# Changes to a nanobody against a DUF5615 domain-containing protein

The target was a DUF5615 domain-containing protein from a Chloroflexota bacterium.

Target sequence: MPLALLCDEHIDYDIIVGLVGQGIDAVSAQQIGLAATDDALILAEARRLGRVIYTGDDDYLLLNSSGILHPGIFYHHPLKYSIGQAIDAVATACQVLSAEEMANRVEFL

Starting nanobody (VHH), numbered sequentially along the chain: QVQLVESGGGLVQPGGSLRLSCAASGSTSGIYLMGWYRQAPGEQRESVASMLNDGFAMYADSVKGRFTISRDNAKNTVALQMNSLKPEDTAVYYCHALYQDGRNAGSYWGQGTQVTVSS

A model of the two together, with the target as the first chain:
Amino acid sequence: MPLALLCDEHIDYDIIVGLVGQGIDAVSAQQIGLAATDDALILAEARRLGRVIYTGDDDYLLLNSSGILHPGIFYHHPLKYSIGQAIDAVATACQVLSAEEMANRVEFL
Amino acid sequence: QVQLVESGGGLVQPGGSLRLSCAASGSTSGIYLMGWYRQAPGEQRESVASMLNDGFAMYADSVKGRFTISRDNAKNTVALQMNSLKPEDTAVYYCHALYQDGRNAGSYWGQGTQVTVSS
């Protein structure tokens, strides 16, 4: 079963639309009422919902290093991908990786 | 832990050049990417250029053709050659690294070096 995502507020909305179009369960923090919420609380909510965080924000990497438990983080550098490339890389990761593999893990895409 | 130390900033006239350098020390074997961000007063920090371990370079559109990033993986250094500098390039430039070693993943930042392009 493909991984479900909670996308950071800075992820381009067209990427989210493209992921949904490929059958990935992806929502943004804004769509679930978490806009302007502290990143640690967003991680706690992601864990409650069983959603991997998708982000390009280094603050989530800092939280991971601090030992906060989470369902997983997909991270790629802001300059790495076009919109289409990001959709392909993220959708592939959702389809290939399991929730067990991603628990408390950062996957660099 | 990884420590990043920048050098090479300064004051330069428009059209001039500067070369920034950054050395990584500590537990450097897990470094995956090194690069540069910049921040002007009152603005958000933005990526300028970054390079993967295999030499794949990425550039912001605003610096393409003027800036060149290079790495020496044996010395764990990254450099940014900045040519044809413009007043809008004025910022604090930060060395940045992404690190991964198993579940130990994160990023590291230098203290920053000021670049000022005076008209």

All structures and outcomes here were computed predictions, and none was measured in an experiment.

## Round 1: A105G

The A105G change in CDR3 ranked far lower than the starting design. Binder A105 had rested against target V106 and F108, while its backbone hydrogen-bonded to target N64 and S65. With glycine, the nanobody could not be placed reliably, perhaps because removing the methyl group cost nonpolar contact and loosened the loop.

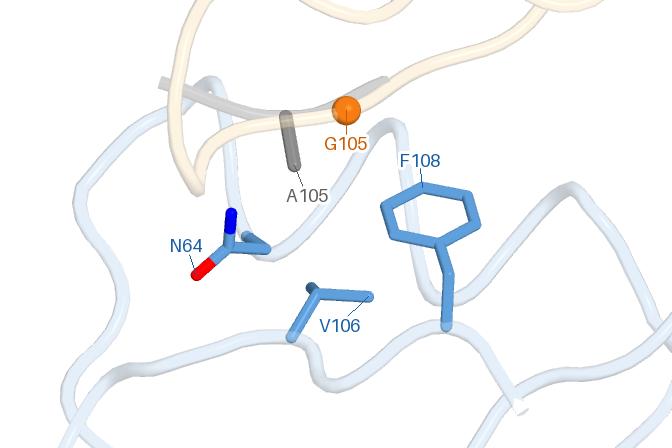
A105G is shown with target N64, V106 and F108, with the old side chain in gray, the new one in orange and target residues in blue. Each close-up shows one of several predicted models, with close polar atoms joined by dashes; the text counts only contacts that most of the models share.

## Round 2: L98M

With L98M in CDR3, the modelled interface deteriorated sharply. The leucine had sat against the rings of target Y75 and F108, whereas the variant had no dependable binding geometry. Methionine is also hydrophobic, so the branched shape and lower flexibility of leucine may have been what suited this aromatic patch.

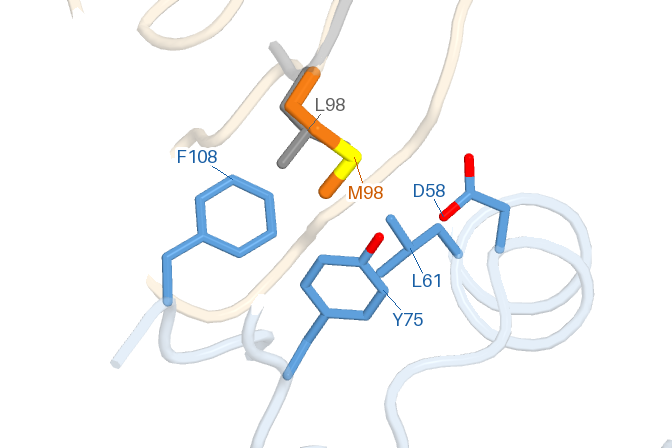
L98M is overlaid on the earlier design's pose, with target D58, L61, Y75 and F108.

## Round 3: Y32F

Y32F, in CDR1, was expected to reduce affinity greatly. The tyrosine had hydrogen-bonded to target K80 and leaned against target F108. Phenylalanine lacks only the hydroxyl, yet the binder's position became uncertain. This suggested that some polar character was useful here, without proving that the bond itself was required.

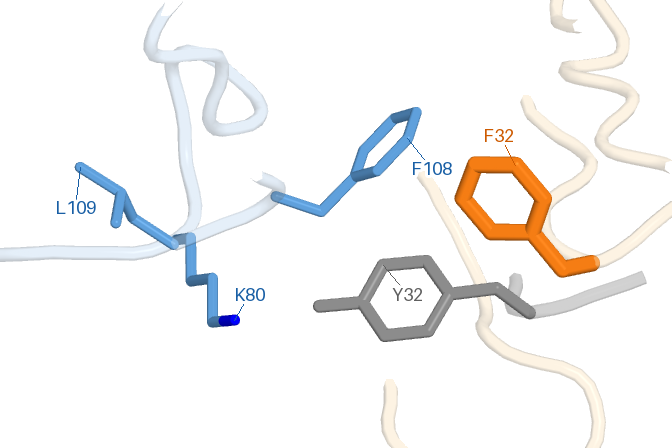
Y32F is shown with target K80, F108 and L109.

## Round 4: M58L

The CDR2 change M58L ranked much lower. Binder M58 had lain against target L79 and K80, and no convincing complex emerged with leucine in its place. A longer, unbranched side chain may have followed the surface of this target loop more easily.

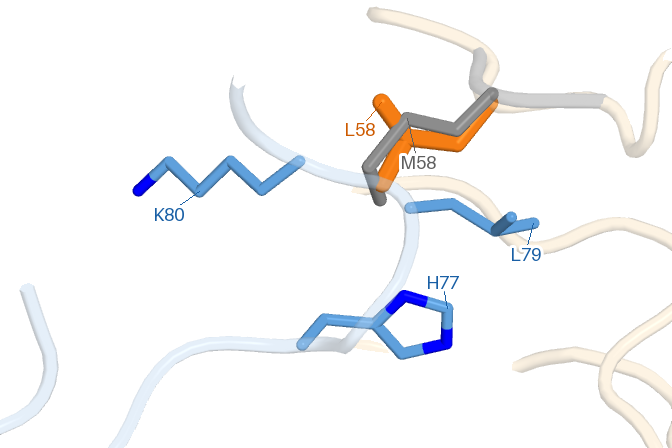
M58L is overlaid on the earlier design's pose, with target H77, L79 and K80.

## Round 5: R103N

R103N in CDR3 caused a large deterioration of the modelled interface, so the starting sequence remained the working design. Binder R103 had donated a hydrogen bond to the backbone of target A103. The variant's placement was too doubtful to interpret, but asparagine is much shorter and uncharged, and it may have been unable to reach that backbone.

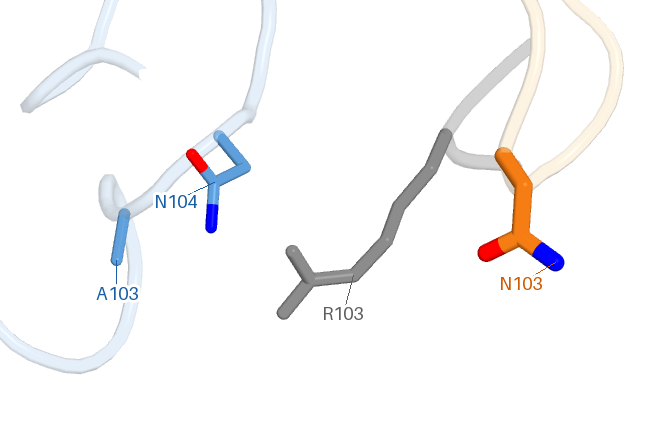
R103N is overlaid on the earlier design's pose, with target A103 and N104.

## Round 6: S50I

S50I, in CDR2, was expected to enhance affinity and entered the working design. The serine had touched only target H77, to which it was hydrogen-bonded. Isoleucine gave up that bond, stayed against H77 and also reached target L79 and K80.

Other contacts shifted too. Binder framework residue Y37 came against target H77 and hydrogen-bonded to it, while binder S47 lost its bond to that histidine. Binder M58 lost contact with target K80, and the backbone of binder A105 lost its bond to target N64. The broader nonpolar coverage of the loop probably outweighed these losses, especially as the histidine still had a polar partner.

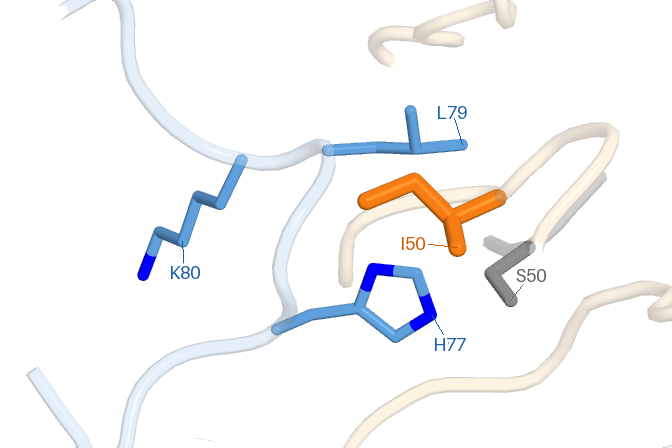
S50I is shown with target H77, L79 and K80.

## Round 7: A105G

A105G, this time made with I50 present, ranked far below the working design. The alanine had still met target V106 and F108 and kept its backbone bond to target S65. Glycine again left the complex poorly defined. Since glycine can make the same backbone bonds, both results pointed to the methyl group, either as a contact or as a restraint on the loop.

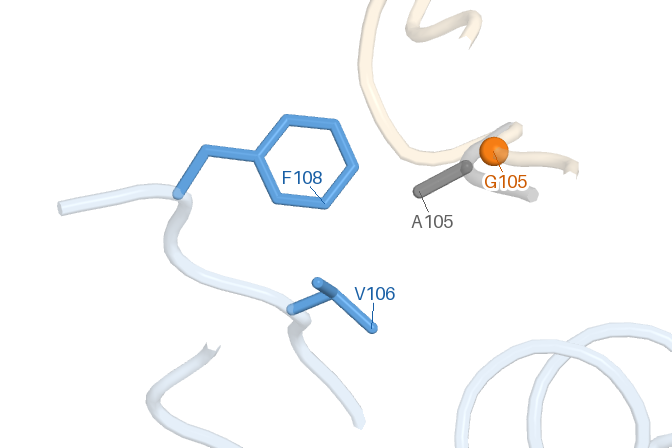
A105G is overlaid on the earlier design's pose, with target V106 and F108.

## Round 8: S107G

The modelled interface deteriorated severely with S107G in CDR3. The serine had hydrogen-bonded to target D58, and the variant yielded no trustworthy arrangement of the two proteins. A hydroxyl is a good partner for a carboxylate, and its removal was probably compounded by the backbone freedom of glycine.

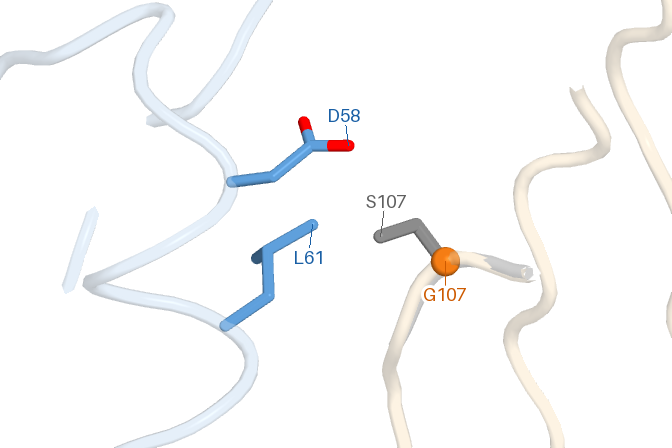
S107G is overlaid on the earlier design's pose, with target D58 and L61.

## Round 9: Q100I

Q100I, also in CDR3, was expected to reduce affinity by a wide margin. In the working design, the glutamine had contacted target F108 and hydrogen-bonded to the backbone of target V106. The variant could not be positioned with confidence. An isoleucine side chain cannot form such a bond, which may explain why extra hydrophobicity did not help beside the aromatic ring.

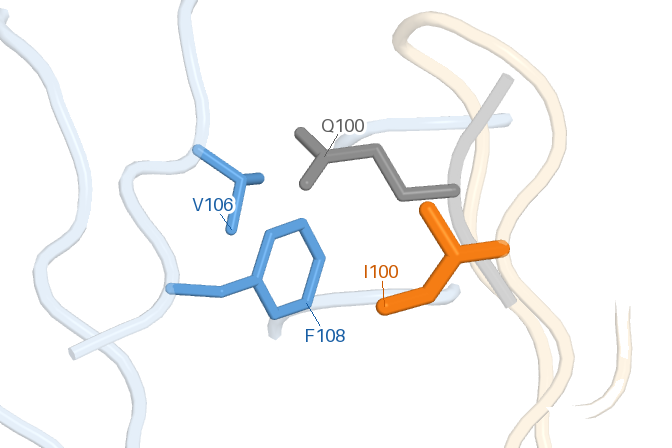
Q100I is shown with target V106 and F108.

## Round 10: F56S

F56S in CDR2 ranked higher and joined S50I in the working design. Neither the phenylalanine nor the serine touched the target consistently, so the contacts did not explain the gain. An indirect effect on the shape of CDR2 was one possibility.

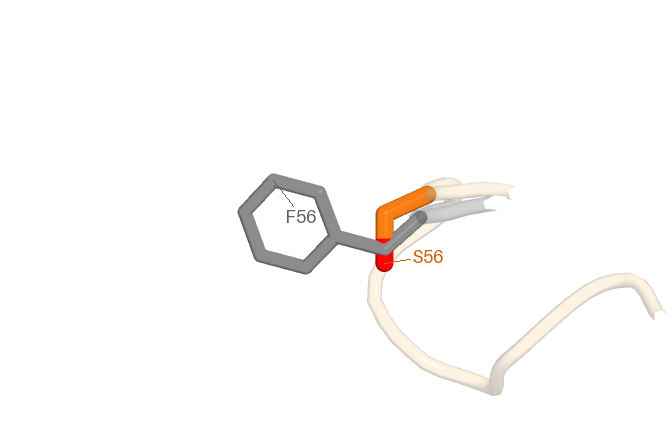
F56S is shown with no target residue close enough to be drawn.

## Round 11: N104D

The CDR3 change N104D ranked about level with the working design and was not kept. Binder position 104 made no lasting contact with the target as either asparagine or aspartate, so the added negative charge apparently had little to attract or repel.

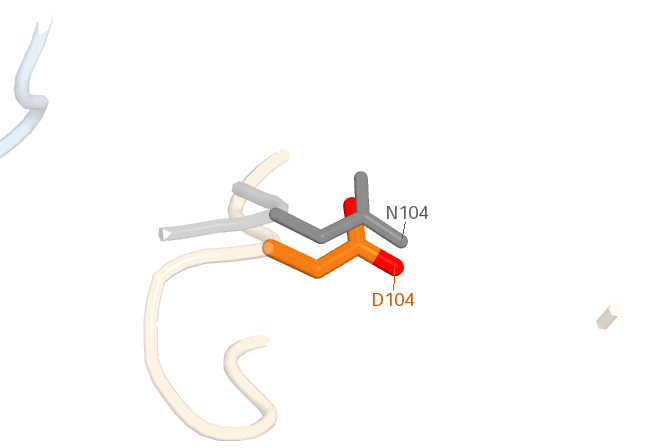
Binder N104D is shown with no target residue near enough to appear.

## Round 12: N53S

N53S, in CDR2, left the modelled interface essentially unchanged and was not carried forward. Neither residue engaged the target in a sustained way, which was consistent with the small effect of exchanging one short polar side chain for another.

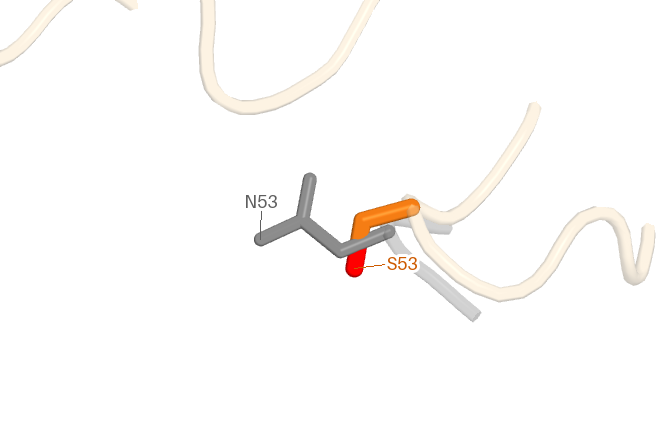
N53S is shown with no target residue within drawing range.

## Round 13: G106P

G106P in CDR3 ranked far lower. The glycine had only grazed target L61 and F108, whereas proline settled against target L61 and L62. Binder L98 also gained contact with target L61, and binder S47 recovered its hydrogen bond to target H77.

In exchange, packing was lost between binder Y37 and target H77, binder I50 and target K80, and binder H96 and target D58. The rigid proline may have shifted the binder's seating, gaining local contacts at the expense of more valuable ones elsewhere.

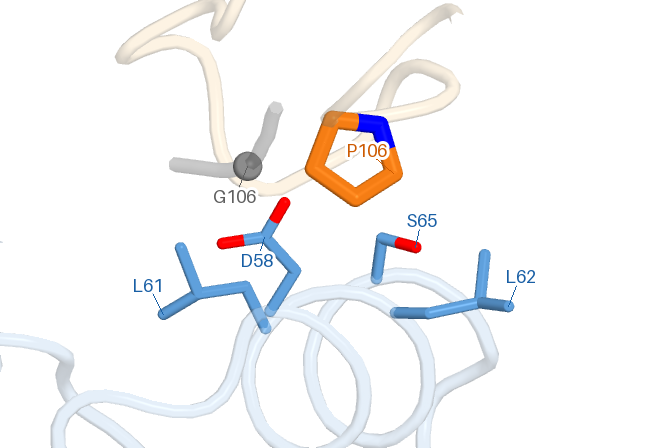
G106P is shown with target D58, L61, L62 and S65.

## Round 14: Y99W

Y99W in CDR3 was expected to leave affinity much the same, and the working design retained tyrosine. Both rings merely brushed target F108, so the larger one seemed to add nothing useful. Binder H96 no longer packed against target D58, with no evident net cost.

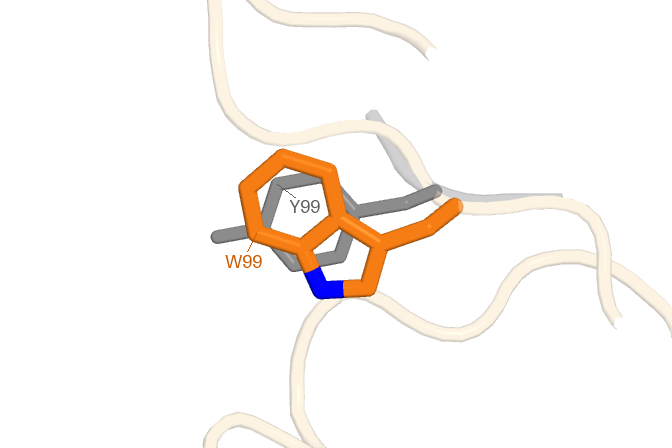
Y99W is shown with no target residue close enough to be drawn.

## Round 15: Y32R

The CDR1 change Y32R made little difference to the ranking and was not adopted. Arginine preserved the contact with target F108 but not the hydrogen bond to target K80, and binder W109 lost its packing against target D58. The K80 bond was therefore dispensable in this variant. Arginine may have offered a mix of polarity and packing that phenylalanine lacked, although Y32F had been tested in an earlier background.

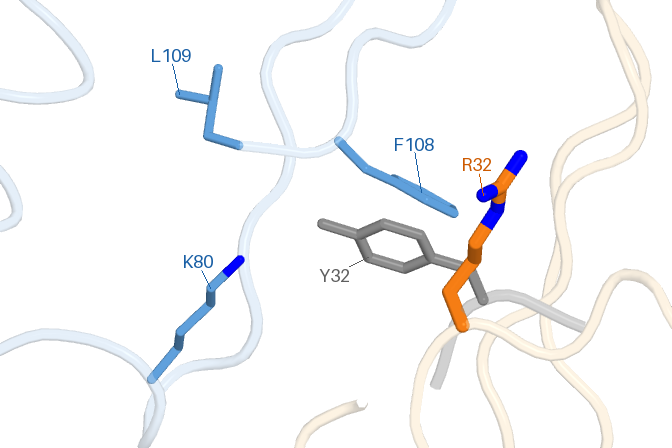
Y32R is shown with target K80, F108 and L109.

## Round 16: S107A

S107A in CDR3 was expected to reduce affinity and was dropped. Alanine touched target D58 but could not replace the serine's hydrogen bond to it. The loss was milder than with S107G in the earlier working design, suggesting that a methyl group preserved some local structure while the hydroxyl added a benefit of its own.

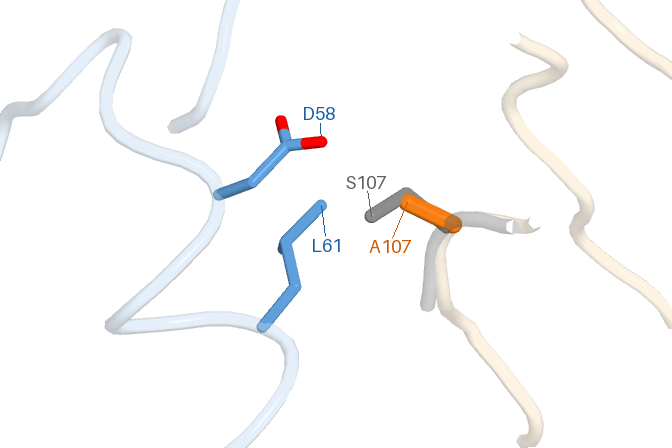
S107A is shown with target D58 and L61.

## Final design: S50I/F56S

The best design overall carried S50I/F56S. It ranked far higher than the start, and its interface was predicted with moderate confidence.

Final sequence: QVQLVESGGGLVQPGGSLRLSCAASGSTSGIYLMGWYRQAPGEQRESVAIMLNDGSAMYADSVKGRFTISRDNAKNTVALQMNSLKPEDTAVYYCHALYQDGRNAGSYWGQGTQVTVSS

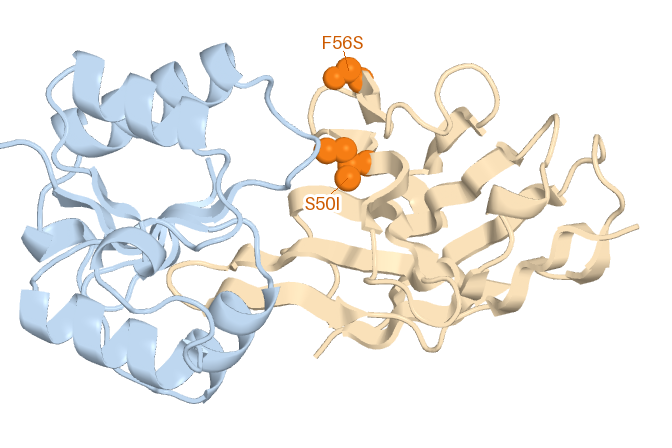
The whole final complex is shown with the target in pale blue, the binder in pale orange and the S50I/F56S side chains as orange spheres.

## What the predictions favored

At the target loop containing H77, L79 and K80, the predictions favored nonpolar coverage together with a hydrogen-bond partner for the histidine. Binder I50 spanned all three residues, flanked by binder L33, S47, L52 and M58, while binder Y37 supplied the bond. Methionine was preferred to leucine at binder position 58.

Around target Y75, V106 and F108, they favored a branched leucine at binder position 98, a small alanine at 105, and tyrosine or arginine at 32. Long polar side chains suited the nearby target backbone, where binder Q100 bonded to target V106 and binder R103 to target E101 and A103. Target D58 was best served by hydrogen-bond donors, provided by binder H96, S107 and W109.

Away from direct contact, serine was preferred to phenylalanine at binder position 56, for unclear reasons. The binder changes to avoid, according to the predictions, were glycine at 105 or 107, proline at 106, removing or shortening the polar side chains at 100, 103 and 107, and the seemingly conservative Y32F, M58L and L98M.